# Single replacements in a nanobody against a clostridial plasmid stabilization protein

The starting design is a 119-residue nanobody modelled against the helices and a neighbouring strand of a plasmid stabilization protein from an unclassified Clostridium.

Target: MAKNKYTIKYTETFVNQFNNILKYFIYKLQNKIAAENLYEEVIKEIEKRSEYPESFEKYNSKKKRKNTYYRIYVKNYTIFYTIKDNAMEVRRILSSRRNFDKLI

Starting design: QVQLVESGGGLVQAGGSLRLSCGASGTDNGPVYAGWYRQASGKQRELVASIIVGDTPLYADSVKGRFTISRDNAKNTVYLQMNSLKPEDTAVYYCKARFRDGDFFVFYWGQGTQVTVSS

Backbone model:
Amino acid sequence: MAKNKYTIKYTETFVNQFNNILKYFIYKLQNKIAAENLYEEVIKEIEKRSEYPESFEKYNSKKKRKNTYYRIYVKNYTIFYTIKDNAMEVRRILSSRRNFDKLI
Amino acid sequence: QVQLVESGGGLVQAGGSLRLSCGASGTDNGPVYAGWYRQASGKQRELVASIIVGDTPLYADSVKGRFTISRDNAKNTVYLQMNSLKPEDTAVYYCKARFRDGDFFVFYWGQGTQVTVSS
């Protein structure tokens, strides 16, 4: 089956943000299982999206911006990526601070 | 250019042990992420073990207590110690690691090494 897969590139900002989230779970919350589950789900959803990264554009409002930003929702986190030159550039992972505070 | 090469595969009887190695070349930095995946004939590739942040390992349920992932950053090598092997562990084993590539970080895959566990 032919795959229309984009090359996935991760920015340093994303890597640092994701590592900080994982370190918080591992060291502050002492919950290695939650960190493992979050890591696996985040990477899995990014790789899954890379097969059809442009298919989700129609669920987002098209804005007159320099780059089109796309979102992936995983648990209480939002992953932001852009598409450029057949590459999926994964740029940020952010938590919903109000939602996260409500869930603790 | 980063290249990953697996070694240490082979044929072993059930209950035996193997140690897989994944050496990296073409980079001065150790990996940001390292993991082992496997693919049995006719099956999808599945995660076996990974090191996600620092030295914190993650294991698939099917290998917990039997397999141990480790790395030696000085040798730029990732290992998978496989004990108490079962015929169900028969697969091609691939290492996966993420390295800096210019302004970005990118995953790389090895070519795979066959592990065959006979009863």

Numbering runs sequentially along each chain, without an antibody scheme. CDR1 and CDR2 lie on the target helices, between N19 and Y39. In CDR3, F104 covers target K9, Y10, T11 and E89, and F105 pairs its backbone with target Y10. Binder K96 and R100 form salt bridges with target E47 and E12, respectively.

All structures and outcomes here come from computation, not from experiment. Each step makes one replacement in the parent sequence, the best design up to that point, and is compared with it.

## L58Y

L58Y, in CDR2, is superior by the score and joins the parent sequence. Leucine touches only target E36, whereas tyrosine also reaches I33, probably because its ring spans more of the helix. The framework engages too: binder Y37 hydrogen-bonds to target E40, and binder L47 rests against target E36.

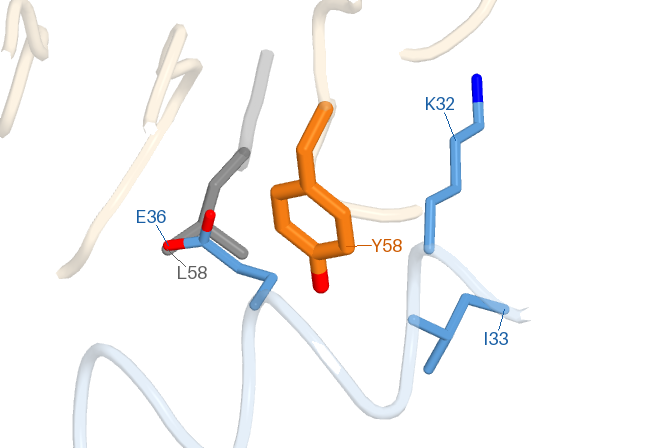
L58Y beside target K32, I33 and E36, with the old side chain gray, the new one orange and target residues blue. Here and below, any dashes link polar atoms that lie close in one sampled model; only those that persist from model to model count as bonds in the text.

## F105Y

With F105Y in CDR3, computed binding stays about level, so phenylalanine remains. Both rings lie against target E12 and V15, and both residues make the backbone hydrogen bond to target Y10. The added hydroxyl finds no partner.

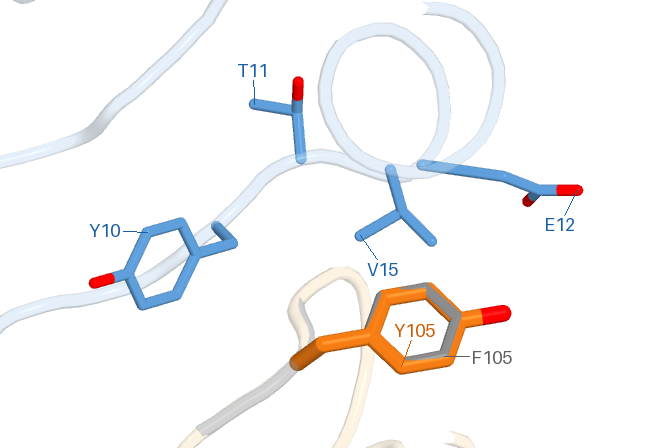
F105Y with target Y10, T11, E12 and V15.

## F104H

F104H makes the design less likely to bind, by the model, and is dropped. At this CDR3 position, histidine keeps target K9 but loses Y10, T11 and E89. The smaller, more polar ring seems unable to cover the strand surface as phenylalanine does.

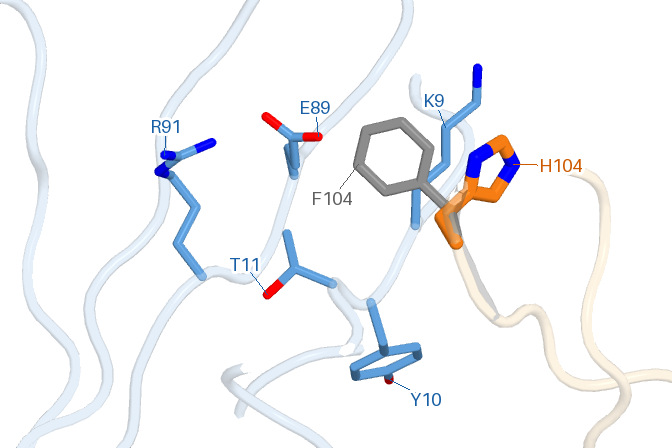
F104H among target K9, Y10, T11, E89 and R91.

## Y58K

Computed binding goes down with Y58K, and tyrosine stays. Lysine leaves target I33 and E36 for a salt bridge with E40, while framework Y37 and L47 lose their contacts with target E40 and E36. The new charge pair apparently does not repay the lost packing and hydrogen bond.

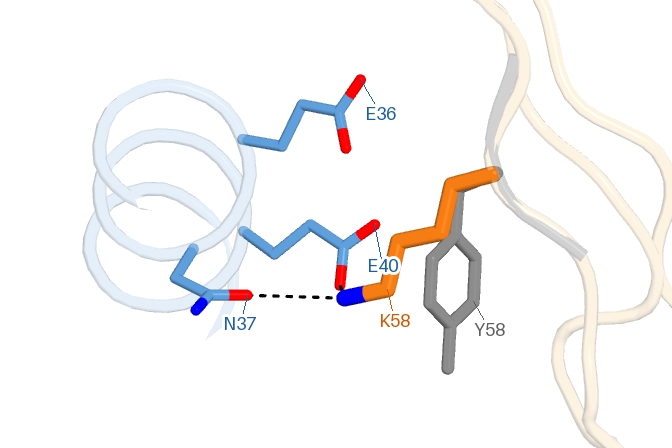
Y58K near target E36, N37 and E40, with the old binder laid onto the new pose.

## R100T

R100T is far inferior by the score and is discarded. Arginine reaches from CDR3 to form a salt bridge with target E12, which a short, neutral threonine cannot do. That loss is a plausible cause, although the variant has no reliable modelled placement to inspect.

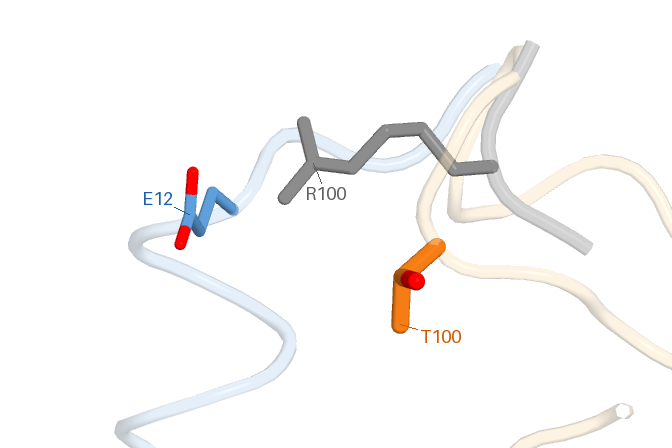
R100T and target E12, with the variant laid onto the earlier design's pose.

## V106P

By the model, V106P is much less likely to bind, so valine is retained. This CDR3 residue only grazes target I8 and K9, yet with proline the docking becomes uncertain. Proline restricts the backbone and lacks an amide hydrogen, so it may disturb the pairing of adjacent F105 with target Y10.

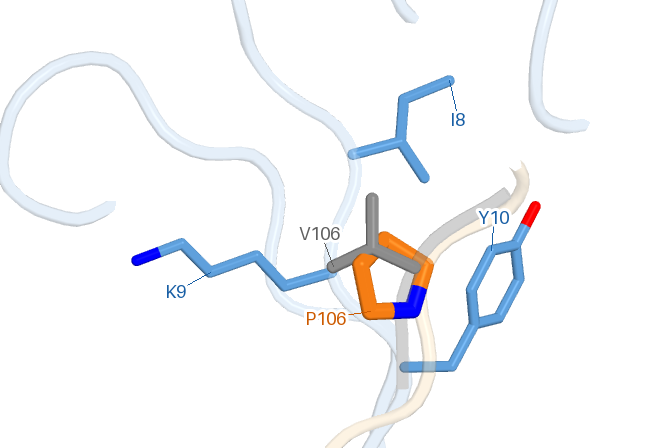
V106P by target I8, K9 and Y10, superimposed on the earlier design's pose.

## I52L

I52L is about equal by the score and is not adopted. Isoleucine in CDR2 nestles among target L22, I26, A35, E36 and Y39. Leucine keeps all but L22, and binder T56 picks up target K32. This largely hydrophobic patch appears to accept either shape.

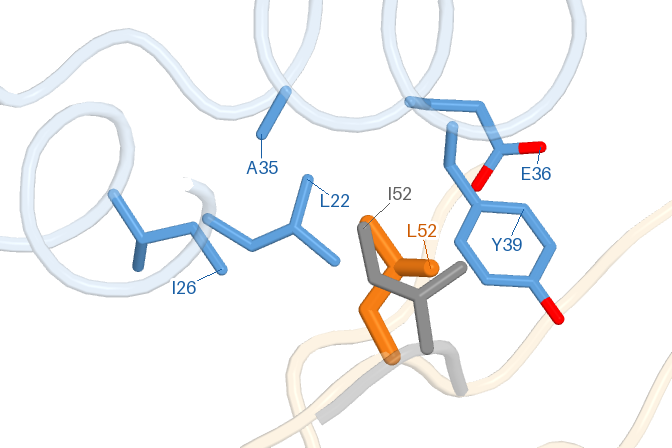
I52L among target L22, I26, A35, E36 and Y39.

## F104I

F104I sends computed binding sharply down and is rejected. The model cannot place the variant with confidence, so what remains of the packing on target K9, Y10, T11 and E89 is unknown. Together with F104H, this suggests that the site needs a large, nonpolar ring.

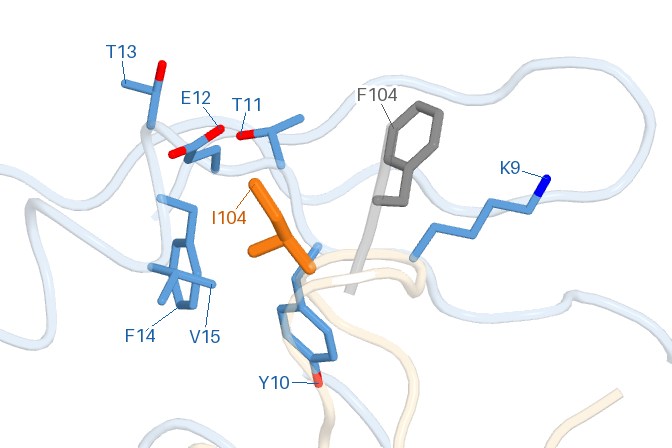
F104I with target K9 through V15, superimposed on the earlier design's pose.

## F105V

The F105V variant is far inferior by the score and is set aside. No dependable complex emerges. Valine could in principle keep the backbone bond to target Y10, so the likelier problem is losing the ring against target E12 and V15, which tyrosine preserves.

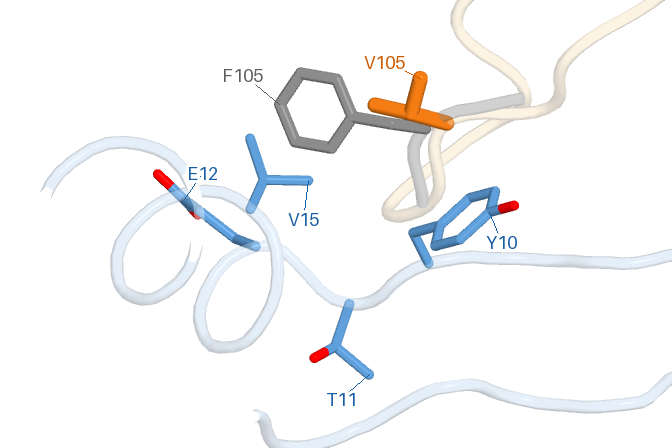
F105V with target Y10, T11, E12 and V15.

## I52T

I52T leaves the design much less likely to bind, by the model, and isoleucine stays. The variant's position on the target is unresolved. Threonine is smaller and carries a hydroxyl, probably a poor match for the nonpolar surface of target L22, I26 and A35.

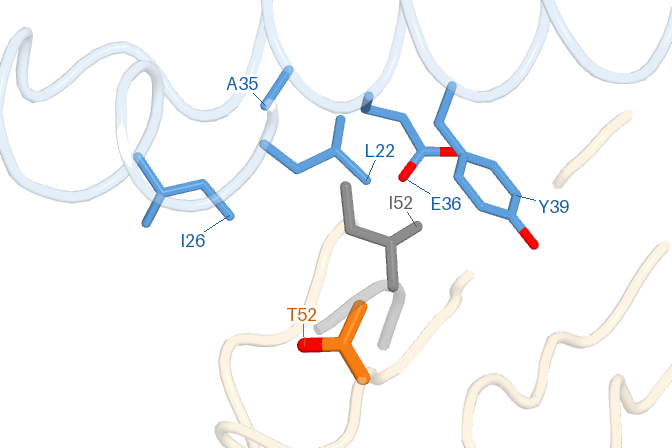
I52T among target L22, I26, A35, E36 and Y39, overlaid on the earlier design's pose.

## G54D

Computed binding goes up with G54D, which joins L58Y in the parent sequence. Glycine at this CDR2 position has no consistent contact, whereas aspartate hydrogen-bonds to target Y27. A carboxylate is a good acceptor for a tyrosine hydroxyl, and this added link may explain the gain.

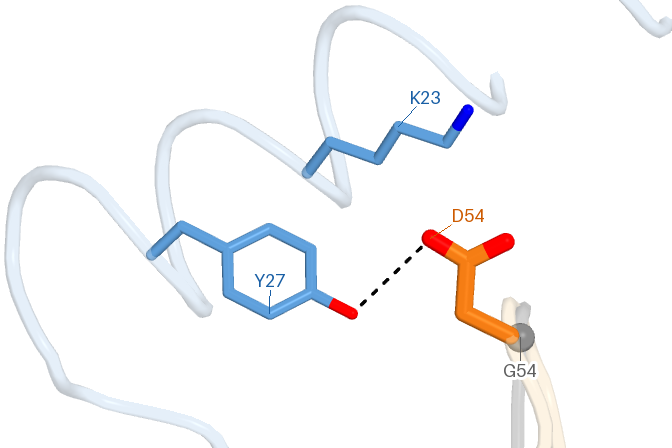
G54D beside target K23 and Y27.

## I52P

By the score, I52P is far inferior, and it goes no further. The model finds no convincing arrangement for the pair. Proline probably fills less of the patch around target L22, I26 and Y39, and it may also distort the CDR2 backbone.

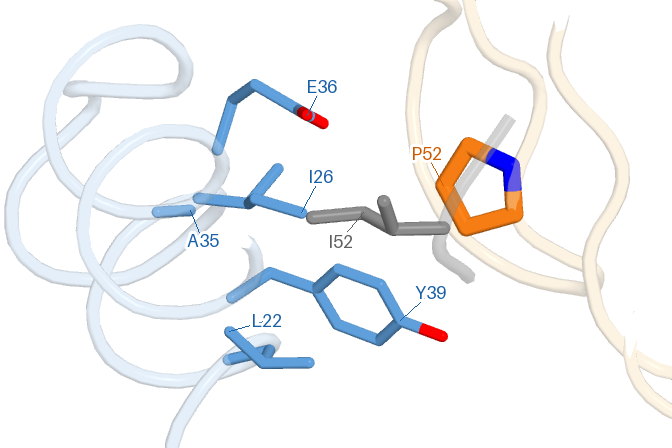
I52P among target L22, I26, A35, E36 and Y39, overlaid on the earlier design's pose.

## Y33I

Y33I, in CDR1, is about as likely to bind as the parent sequence, by the model, and tyrosine is kept. Isoleucine still touches target Y39 but gives up a hydrogen bond to E40, while binder V53 gains target I26. That hydrogen bond seems dispensable, or else the new packing offsets it.

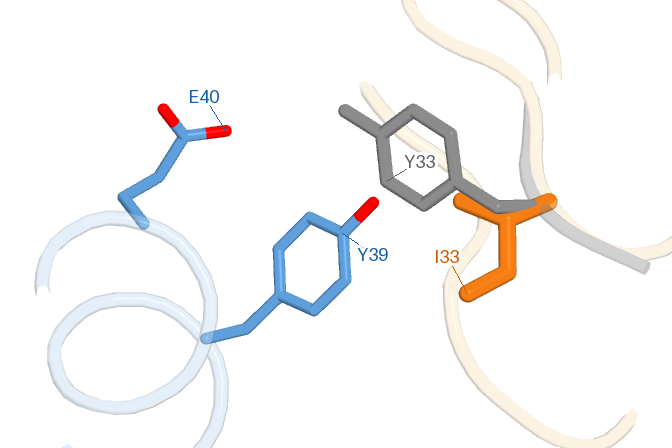
Y33I beside target Y39 and E40.

## Y58E

Y58E is inferior by the score and is not carried forward. Glutamate contacts target K32 and E36 but loses I33. Binder T56 gains target K32, but binder Y37 and F107 lose packing, and P57 loses its backbone hydrogen bond to target K32. Repulsion from target E36 may contribute, though the setback with either charge points to the missing ring.

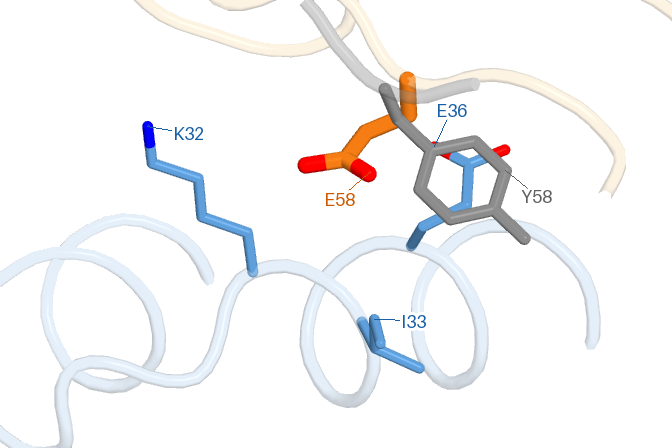
Y58E with target K32, I33 and E36.

## R98L

With R98L in CDR3, the design is more likely to bind, by the model, and becomes the parent sequence. Arginine only brushes target Y10, V15, N19, Y39 and I43, whereas leucine settles against Y10. Binder Y33 gains target F18 and N19, including a hydrogen bond to N19, although binder I52, P57 and F107 each lose a contact. A compact, uncharged side chain probably suits these mostly nonpolar surroundings.

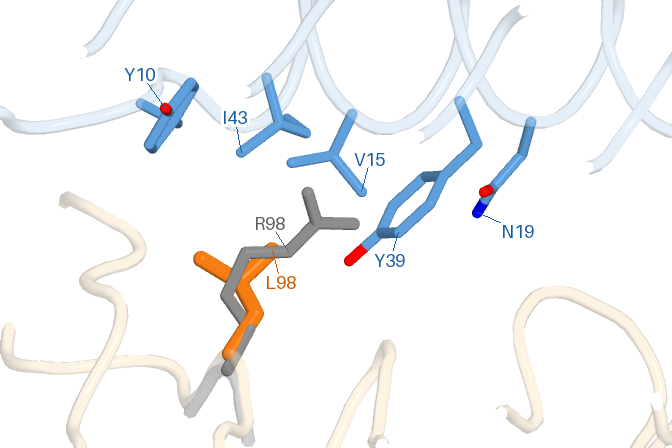
R98L among target Y10, V15, N19, Y39 and I43.

## D54V

Computed binding hardly moves with D54V, so aspartate remains. Valine loses the hydrogen bond and only skims target Y27, but binder V53 now packs against that ring and P57 regains its backbone bond to target K32. These gains may compensate, and the aspartate's hydrogen bond is evidently not essential in this parent sequence.

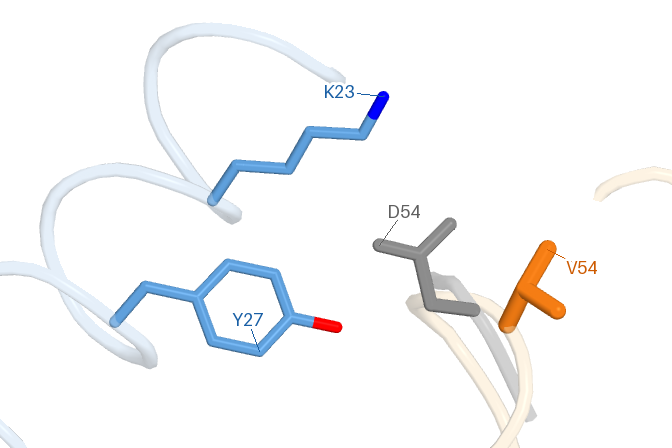
D54V beside target K23 and Y27.

## V53E

V53E, in CDR2, roughly ties by the score and is not retained. Glutamate keeps target K23 and I26 and trades N19 and L22 for Y27, with no salt bridge to K23. Binder P57 and F107 recover contacts with target K32 and Y39, respectively, which may balance the exchange.

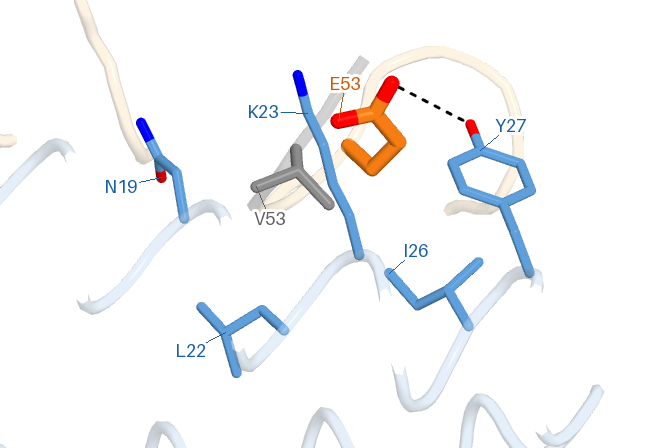
V53E with target N19, L22, K23, I26 and Y27.

## L58Y/G54D/R98L

The best design carries L58Y/G54D/R98L. It is far superior to the start by the score, and its interface is predicted with confidence.

Final design: QVQLVESGGGLVQAGGSLRLSCGASGTDNGPVYAGWYRQASGKQRELVASIIVDDTPYYADSVKGRFTISRDNAKNTVYLQMNSLKPEDTAVYYCKALFRDGDFFVFYWGQGTQVTVSS

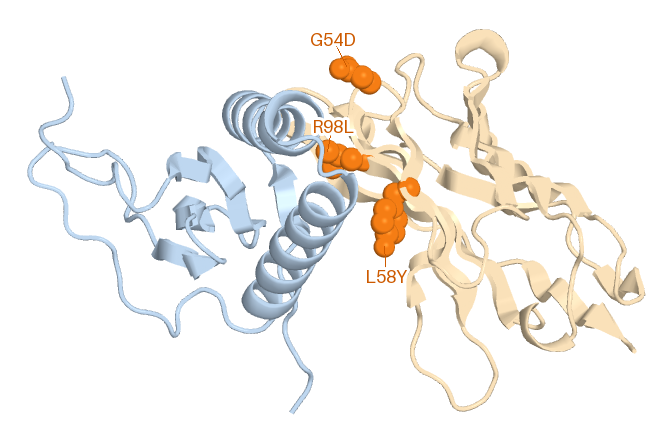
The final complex, with the target pale blue, the binder pale orange and the side chains of L58Y/G54D/R98L as orange spheres.

## What the target wants from a binder

Along the target's strand, the predictions favor large aromatic residues at binder 104 and 105, backbone pairing with target Y10, and leucine at 98 against the Y10 side chain. They also favor keeping R100 opposite target E12. The salt bridge from K96 to target E47 persists but is untested.

On the helices, they favor isoleucine or leucine at binder 52 and tyrosine at 58, over target I33 and E36. Aspartate is preferred to glycine at 54, though valine does about as well as aspartate. Positions 33 and 53 each tolerate the one alternative tried.

The replacements to avoid, by the model, are proline at 52 or 106, threonine at 52 or 100, a charge at 58, and smaller side chains at 104 or 105.